The target is acetylglutamate kinase, or possibly one domain of it. Its binding site combines a strand-and-loop segment near the N terminus with neighboring helices that offer both hydrophobic and charged side chains.

Target sequence: MRVGVEMLYYEQNVDYPPFTLSRAQMELRDRVRMLWEQHDTWTLSAITSLVFGLPNADAVVSRLLRNPDDFKQVLQLYYGERIASNFRDLLKAHLSIAADLVNAAKAGDANAANAIERKWYANADAIAVLLGSINPYWPQEQWRRMLYRHLELVKRIAVDMLNGRYPASIAAYDENELHTLVMADVMSGGIIHQFHIT

Starting nanobody: QVQLQESGGGLVQAGGSLRLSCAASGRTSRLYLMGWFRQAPGKEREFVAAVYWVAPITYNADSVKGRFTISRDNAKNTVSLQMNSLKPEDTAVYYCAAEVMPPGSIRSDIYWGQGTQVTVSS

This is the structural model for those sequences.
Amino acid sequence: MRVGVEMLYYEQNVDYPPFTLSRAQMELRDRVRMLWEQHDTWTLSAITSLVFGLPNADAVVSRLLRNPDDFKQVLQLYYGERIASNFRDLLKAHLSIAADLVNAAKAGDANAANAIERKWYANADAIAVLLGSINPYWPQEQWRRMLYRHLELVKRIAVDMLNGRYPASIAAYDENELHTLVMADVMSGGIIHQFHIT
Amino acid sequence: QVQLQESGGGLVQAGGSLRLSCAASGRTSRLYLMGWFRQAPGKEREFVAAVYWVAPITYNADSVKGRFTISRDNAKNTVSLQMNSLKPEDTAVYYCAAEVMPPGSIRSDIYWGQGTQVTVSS
């Protein structure tokens, strides 16, 4: 019983509370929040274009795949070219696998969808391993759980859209948006701590 | 607008426990972060604990680590602070705080409760 409750809440001891950030800290937080908001924006656009077979699908997917390059530009300032490129490549793969999953689900190919979904979660595990290896304020298990929740919400957006449950799909998007803002704040918060940004 | 109402304060002997509660009402659909601050007489308001509304991630001040536990009940729009092993230096007015993420913004609005007195006698 006690173990279950403790596993639901990850304690973080930080020198500054979330409510009191300096200007430099707020600027990084806001920049990372924008990256995750754009991640959500173009993910929704891509899902919509794929689900409904829209003629703009290739252009929208191409724009979504720029988002990992934008993440790389921020991360390389702190972790260098090699690490930031590894993250960019994992996130590009993540987005490509998600697109494949939507297409397999649309085609009704349950075996392909299941195999692609397993690949998607394995990719999320690799992202969590990378992030956990480079910043002590980014526990790997915390990233894994946040990424799994994000994948779960993205799947709900797509599945509800495929089944014509549009208000439910929008509600899942709204839930996912707030969740990815938490992921953004964990990301910027870890950088702030590790590099002593004041 | 969001309104915050604290409860559960009072007088307790050192070594004892109290549980504070904070209920959020009004426009709560985009609650983001809730937490507690405290202010002792003649001192600056200081951070105690916080929890994200949509993720199981908490923050605790070093001075209360291991003694205080923050939790949330999303169904009741409440956050709670379980305070164990209370010390006279924990005596303060405890304020509930909430960050709400307005639509179309990446900047949160911060709301404060009116405070609840906690007094720890030796």

All structures and outcomes here come from computation, not from binding experiments. Residues are numbered sequentially along each chain, without an antibody numbering scheme.

At the outset, the nanobody's CDR2 pairs with the target strand at Y10 and Q12. CDR1 lies along the target helix spanning E177 to D185, CDR3 reaches target D30 and R33, and framework and CDR residues together surround target F19. Each round tests one substitution on the template, meaning the best design so far.

Round 1 tests A98F in CDR3. Per the model, binding moves neither up nor down. The alanine only grazes target F19, and phenylalanine finds no lasting partner. The pose shifts, bringing binder I57 against target M146 while binder F47 leaves target P17 and P18. The template keeps A98.

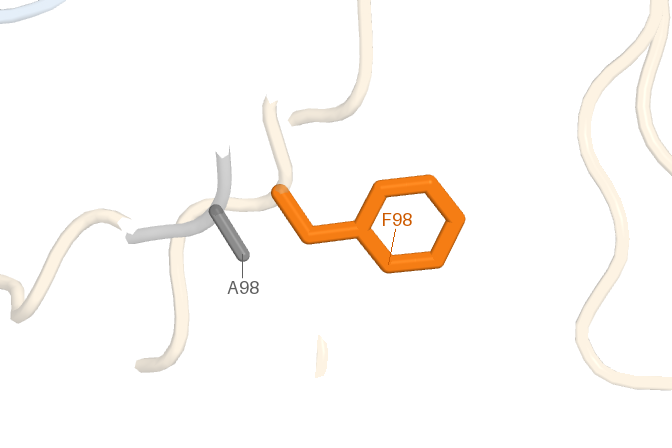
A98F, with no target residue near enough to draw; close-ups show the old side chain in gray, the new in orange and target residues in blue. These views use one predicted model apiece and draw its polar contacts as dashes; some don't hold up in repeat predictions, and the text doesn't count them.

Round 2 tests I57L in CDR2, which leaves predicted affinity about as it is. Both isomers rest against target Q142, and leucine also reaches target Y10. An added contact need not bring an advantage, and I57 stays.

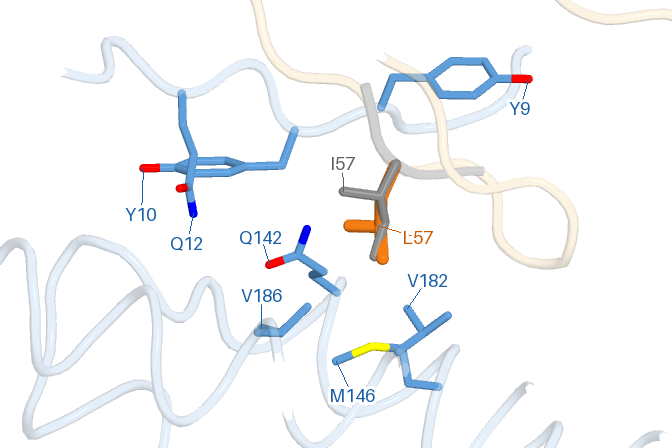
I57L among target residues including Y10, Q142 and M146.

Round 3 tests T58A in CDR2. With it, the target is expected to be held more tightly. Threonine leans on target Y9 and makes a side-chain hydrogen bond to the backbone of target Y10. Alanine gives these up but preserves the main-chain pairing with target Y10 and Q12. That pairing may be what matters most here, though the contacts do not explain the gain. T58A enters the template.

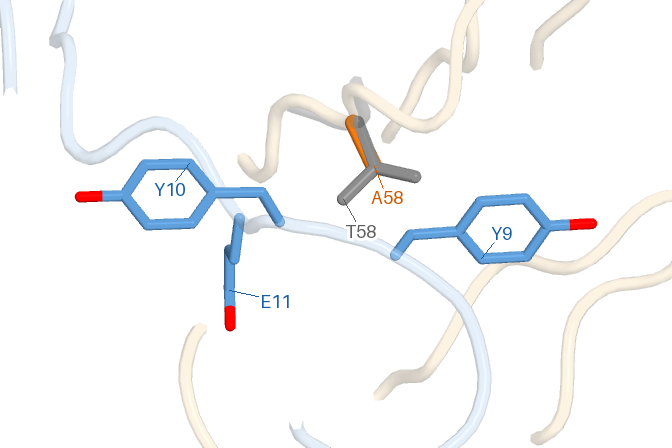
T58A beside target Y9, Y10 and E11.

Round 4 tests Y52L in CDR2. Bearing this substitution, the nanobody is predicted to bind less strongly. Leucine still meets target V182, as tyrosine does, but may fit that surface less well than a flat ring. Elsewhere, binder I106 loses target E37, and new contacts, including a salt bridge from binder E99 to target R33, do not rescue the design. Y52 stays.

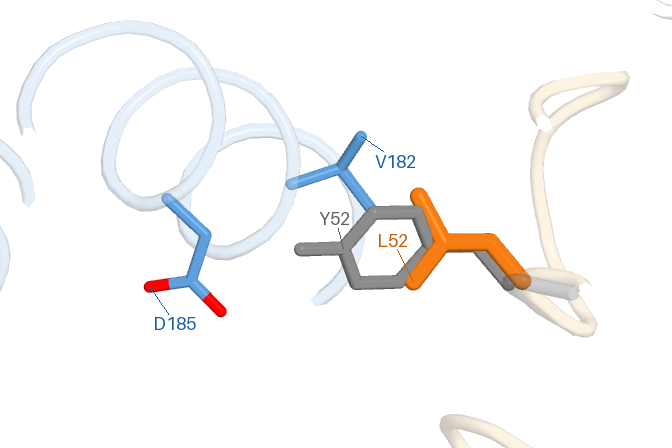
Y52L with target V182 and D185.

Round 5 tests A98L. As far as modelled binding goes, it is neutral. Leucine, like alanine, merely brushes target F19. Together with the phenylalanine result, this suggests that position 98 has little hold on the target at any of these sizes. The template is unchanged.

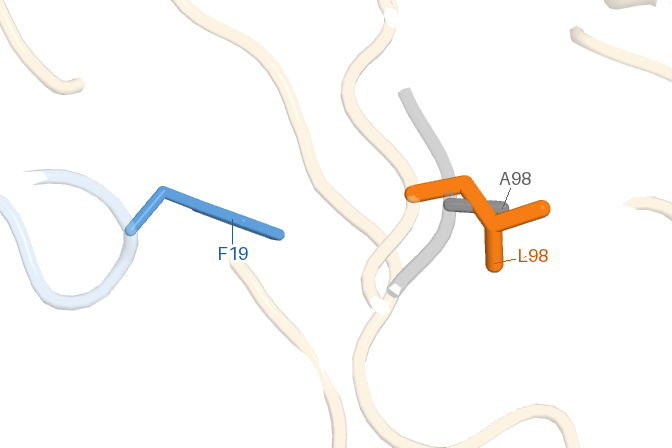
A98L near target F19.

Round 6 tests Y52W, and computed binding moves downward. Tryptophan covers target V182 and D185, but binder L33 loses target P18 and binder I106 loses target E37. The larger ring may unsettle the surrounding fit, so being aromatic does not appear to be enough. The template retains tyrosine.

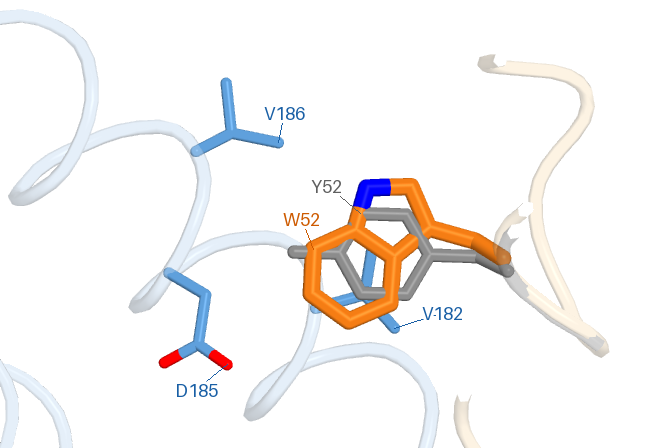
Y52W with target V182, D185 and V186.

Round 7 tests Y32H in CDR1, which improves predicted affinity. Histidine keeps the packing against target L181 and V182 and the hydrogen bond to target D185, while dropping tyrosine's hydrogen bonds to the helix backbone. Other contacts rearrange: binder E99 gains a salt bridge to target R29, and binder V54 and M101 leave target L178. A smaller polar ring may let the interface settle more comfortably. Y32H joins T58A in the template.

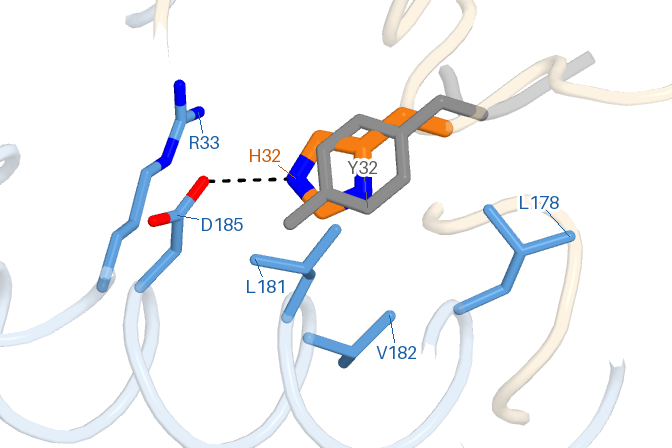
Y32H among target residues including L181, V182 and D185.

Round 8 tests A58R. Should it be adopted, the model expects the target to be held about equally tightly. Arginine preserves the strand pairing and adds a salt bridge to target E11, but binder R72 loses its contacts with target M7 and Y9. The gain and losses plausibly cancel, and A58 stays.

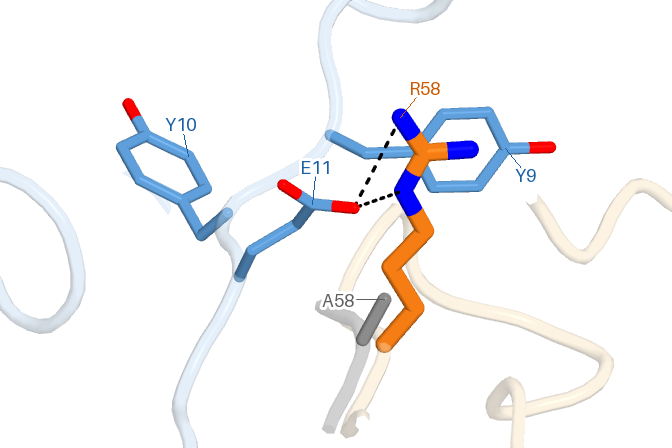
A58R beside target Y9, Y10 and E11.

Round 9 tests Y52E. Carrying it, the nanobody binds less strongly in the model. In the current template, tyrosine lies against target V182 and D185, whereas glutamate retains only V182. Reduced packing and a negative charge near an aspartate are both likely costs. Y52 stays.

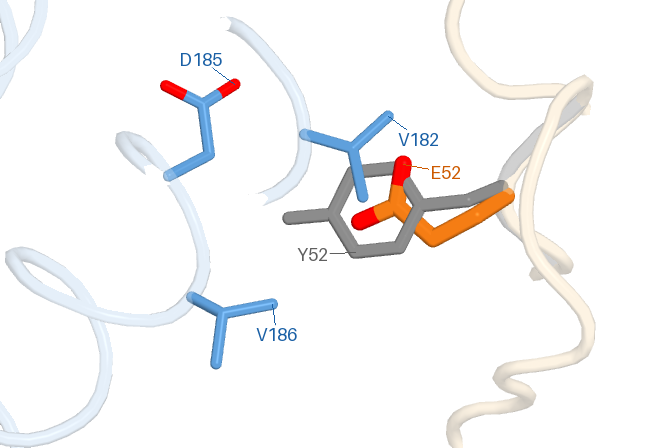
Y52E with target V182, D185 and V186.

Round 10 tests S29L in CDR1. For predicted binding, it is detrimental. Serine makes only glancing contact with target L178, and leucine makes no stable contact. The likelier cause lies next door, where binder R30 loses its salt bridge to target E177 and its packing against target L178. A residue that does little itself may still affect how its neighbor is placed. S29 stays.

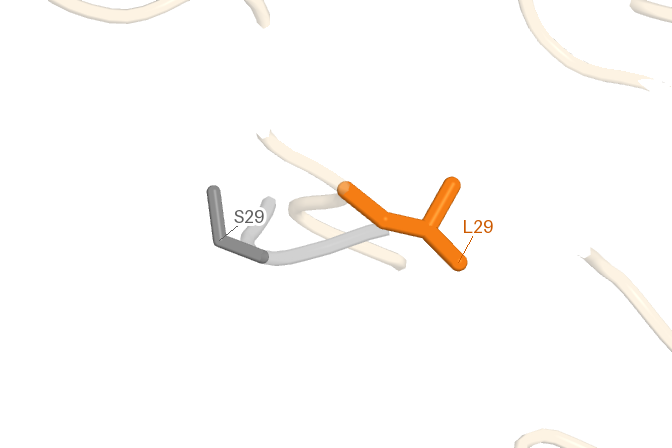
S29L, with the old binder overlaid on the new pose and no target residue near enough to draw.

Round 11 tests M101W in CDR3. Per the model, binding falls relative to the template. Tryptophan touches target R33 and L181 just as methionine does. However, binder I106 loses its packing on target D30 and its backbone hydrogen bond to target R33, and the bridge from binder R30 to target E177 breaks again. The bulky ring may push nearby contacts apart, and it is not kept.

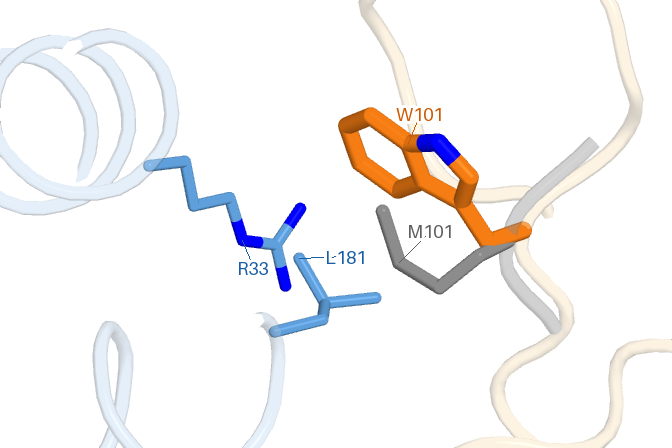
M101W with target R33 and L181.

Round 12 tests R107V in CDR3, which leaves computed affinity essentially as it is. Arginine forms a salt bridge with target D30 but also sits near the positive charge of target R29. Valine engages neither, so removing attraction and repulsion together may be an even trade. R107 stays.

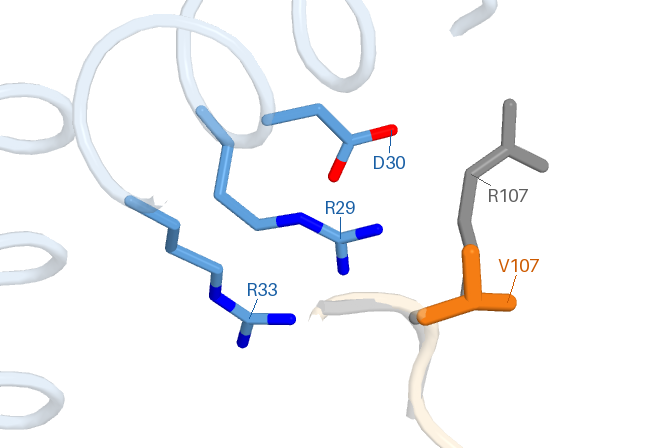
R107V near target R29, D30 and R33.

Round 13 tests R30G in CDR1. With this change, the target is predicted to be held far more weakly. Arginine pairs its charged tip with target E177 and also lies against target L178, and glycine can do neither. Glycine may loosen the loop as well. The same salt bridge disappears with S29L and M101W, which strengthens the inference that it is an anchor. R30 stays.

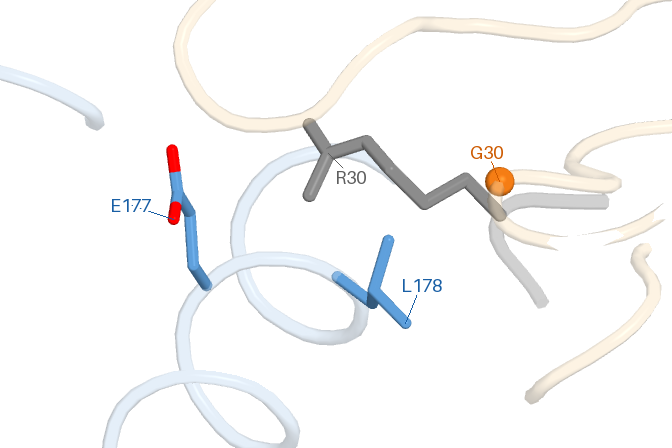
R30G with target E177 and L178.

Round 14 tests I110F in CDR3. Bearing it, the nanobody binds with about unchanged strength in the model. Either hydrophobic side chain sits against target F19. Elsewhere, binder R107 gains packing on target D30, while the losses include the bridge from binder E99 to target R29. The template keeps I110.

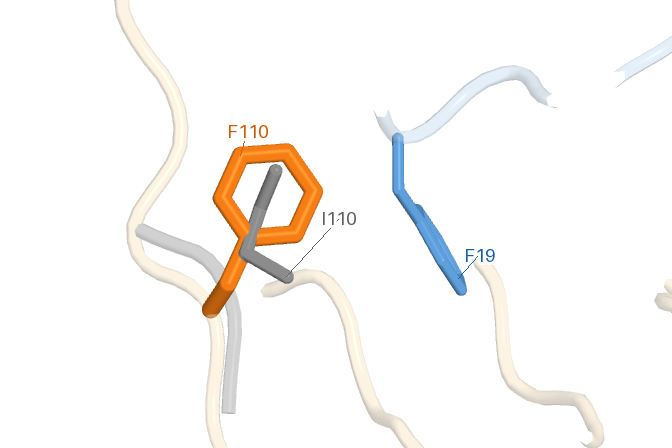
I110F beside target F19.

Round 15 tests M101I. As far as predicted binding goes, it is beneficial. Isoleucine keeps methionine's partners, target R33 and L181. Binder V54 regains target L178, binder R72 trades target M7 for V5, and binder A58 leaves target Y9. Since methionine, tryptophan and isoleucine all touch the same residues, shape is the probable difference, with a compact, branched side chain fitting best. M101I enters the template.

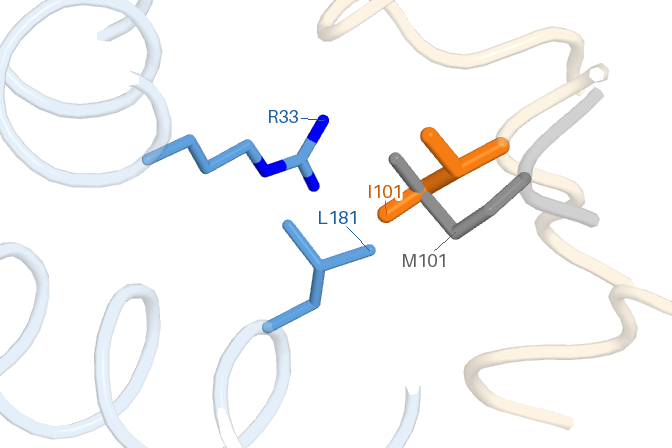
M101I with target R33 and L181.

The best design is Y32H/T58A/M101I. It is predicted to bind far better than the starting nanobody, and its interface is modelled with confidence.

Final sequence: QVQLQESGGGLVQAGGSLRLSCAASGRTSRLHLMGWFRQAPGKEREFVAAVYWVAPIAYNADSVKGRFTISRDNAKNTVSLQMNSLKPEDTAVYYCAAEVIPPGSIRSDIYWGQGTQVTVSS

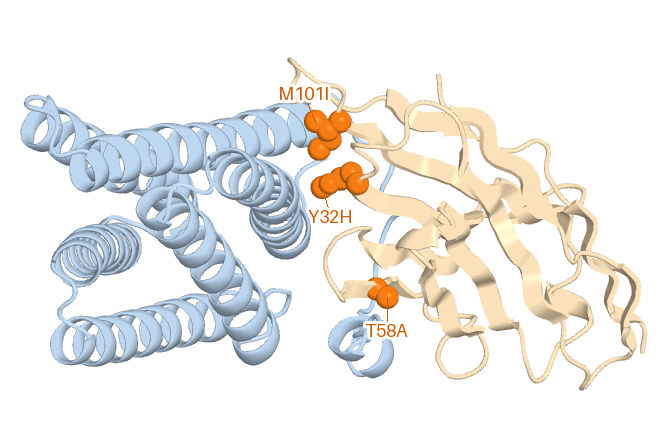
The whole final complex, with the target in pale blue, the binder in pale orange and the Y32H/T58A/M101I side chains as orange spheres.

Along the target helix from E177 to V186, the predictions favor a binder with arginine at 30 to meet E177 and L178, and histidine at 32 to meet L181, V182 and D185. They also favor tyrosine at binder position 52 over leucine, tryptophan or glutamate, and a compact hydrophobic residue, isoleucine, at 101. On the target strand, binder position 58 pairs through its backbone: alanine does better than threonine, and arginine offers nothing more. Target F19 remains surrounded by binder residues including L33, F37 and I110, of which only I110 is varied here.

The substitutions tried at binder positions 57, 98, 107 and 110 make little predicted difference. The changes to avoid, according to the model, are those tried at Y52, added bulk such as leucine at 29 or tryptophan at 101, and above all removing the side chain of binder R30.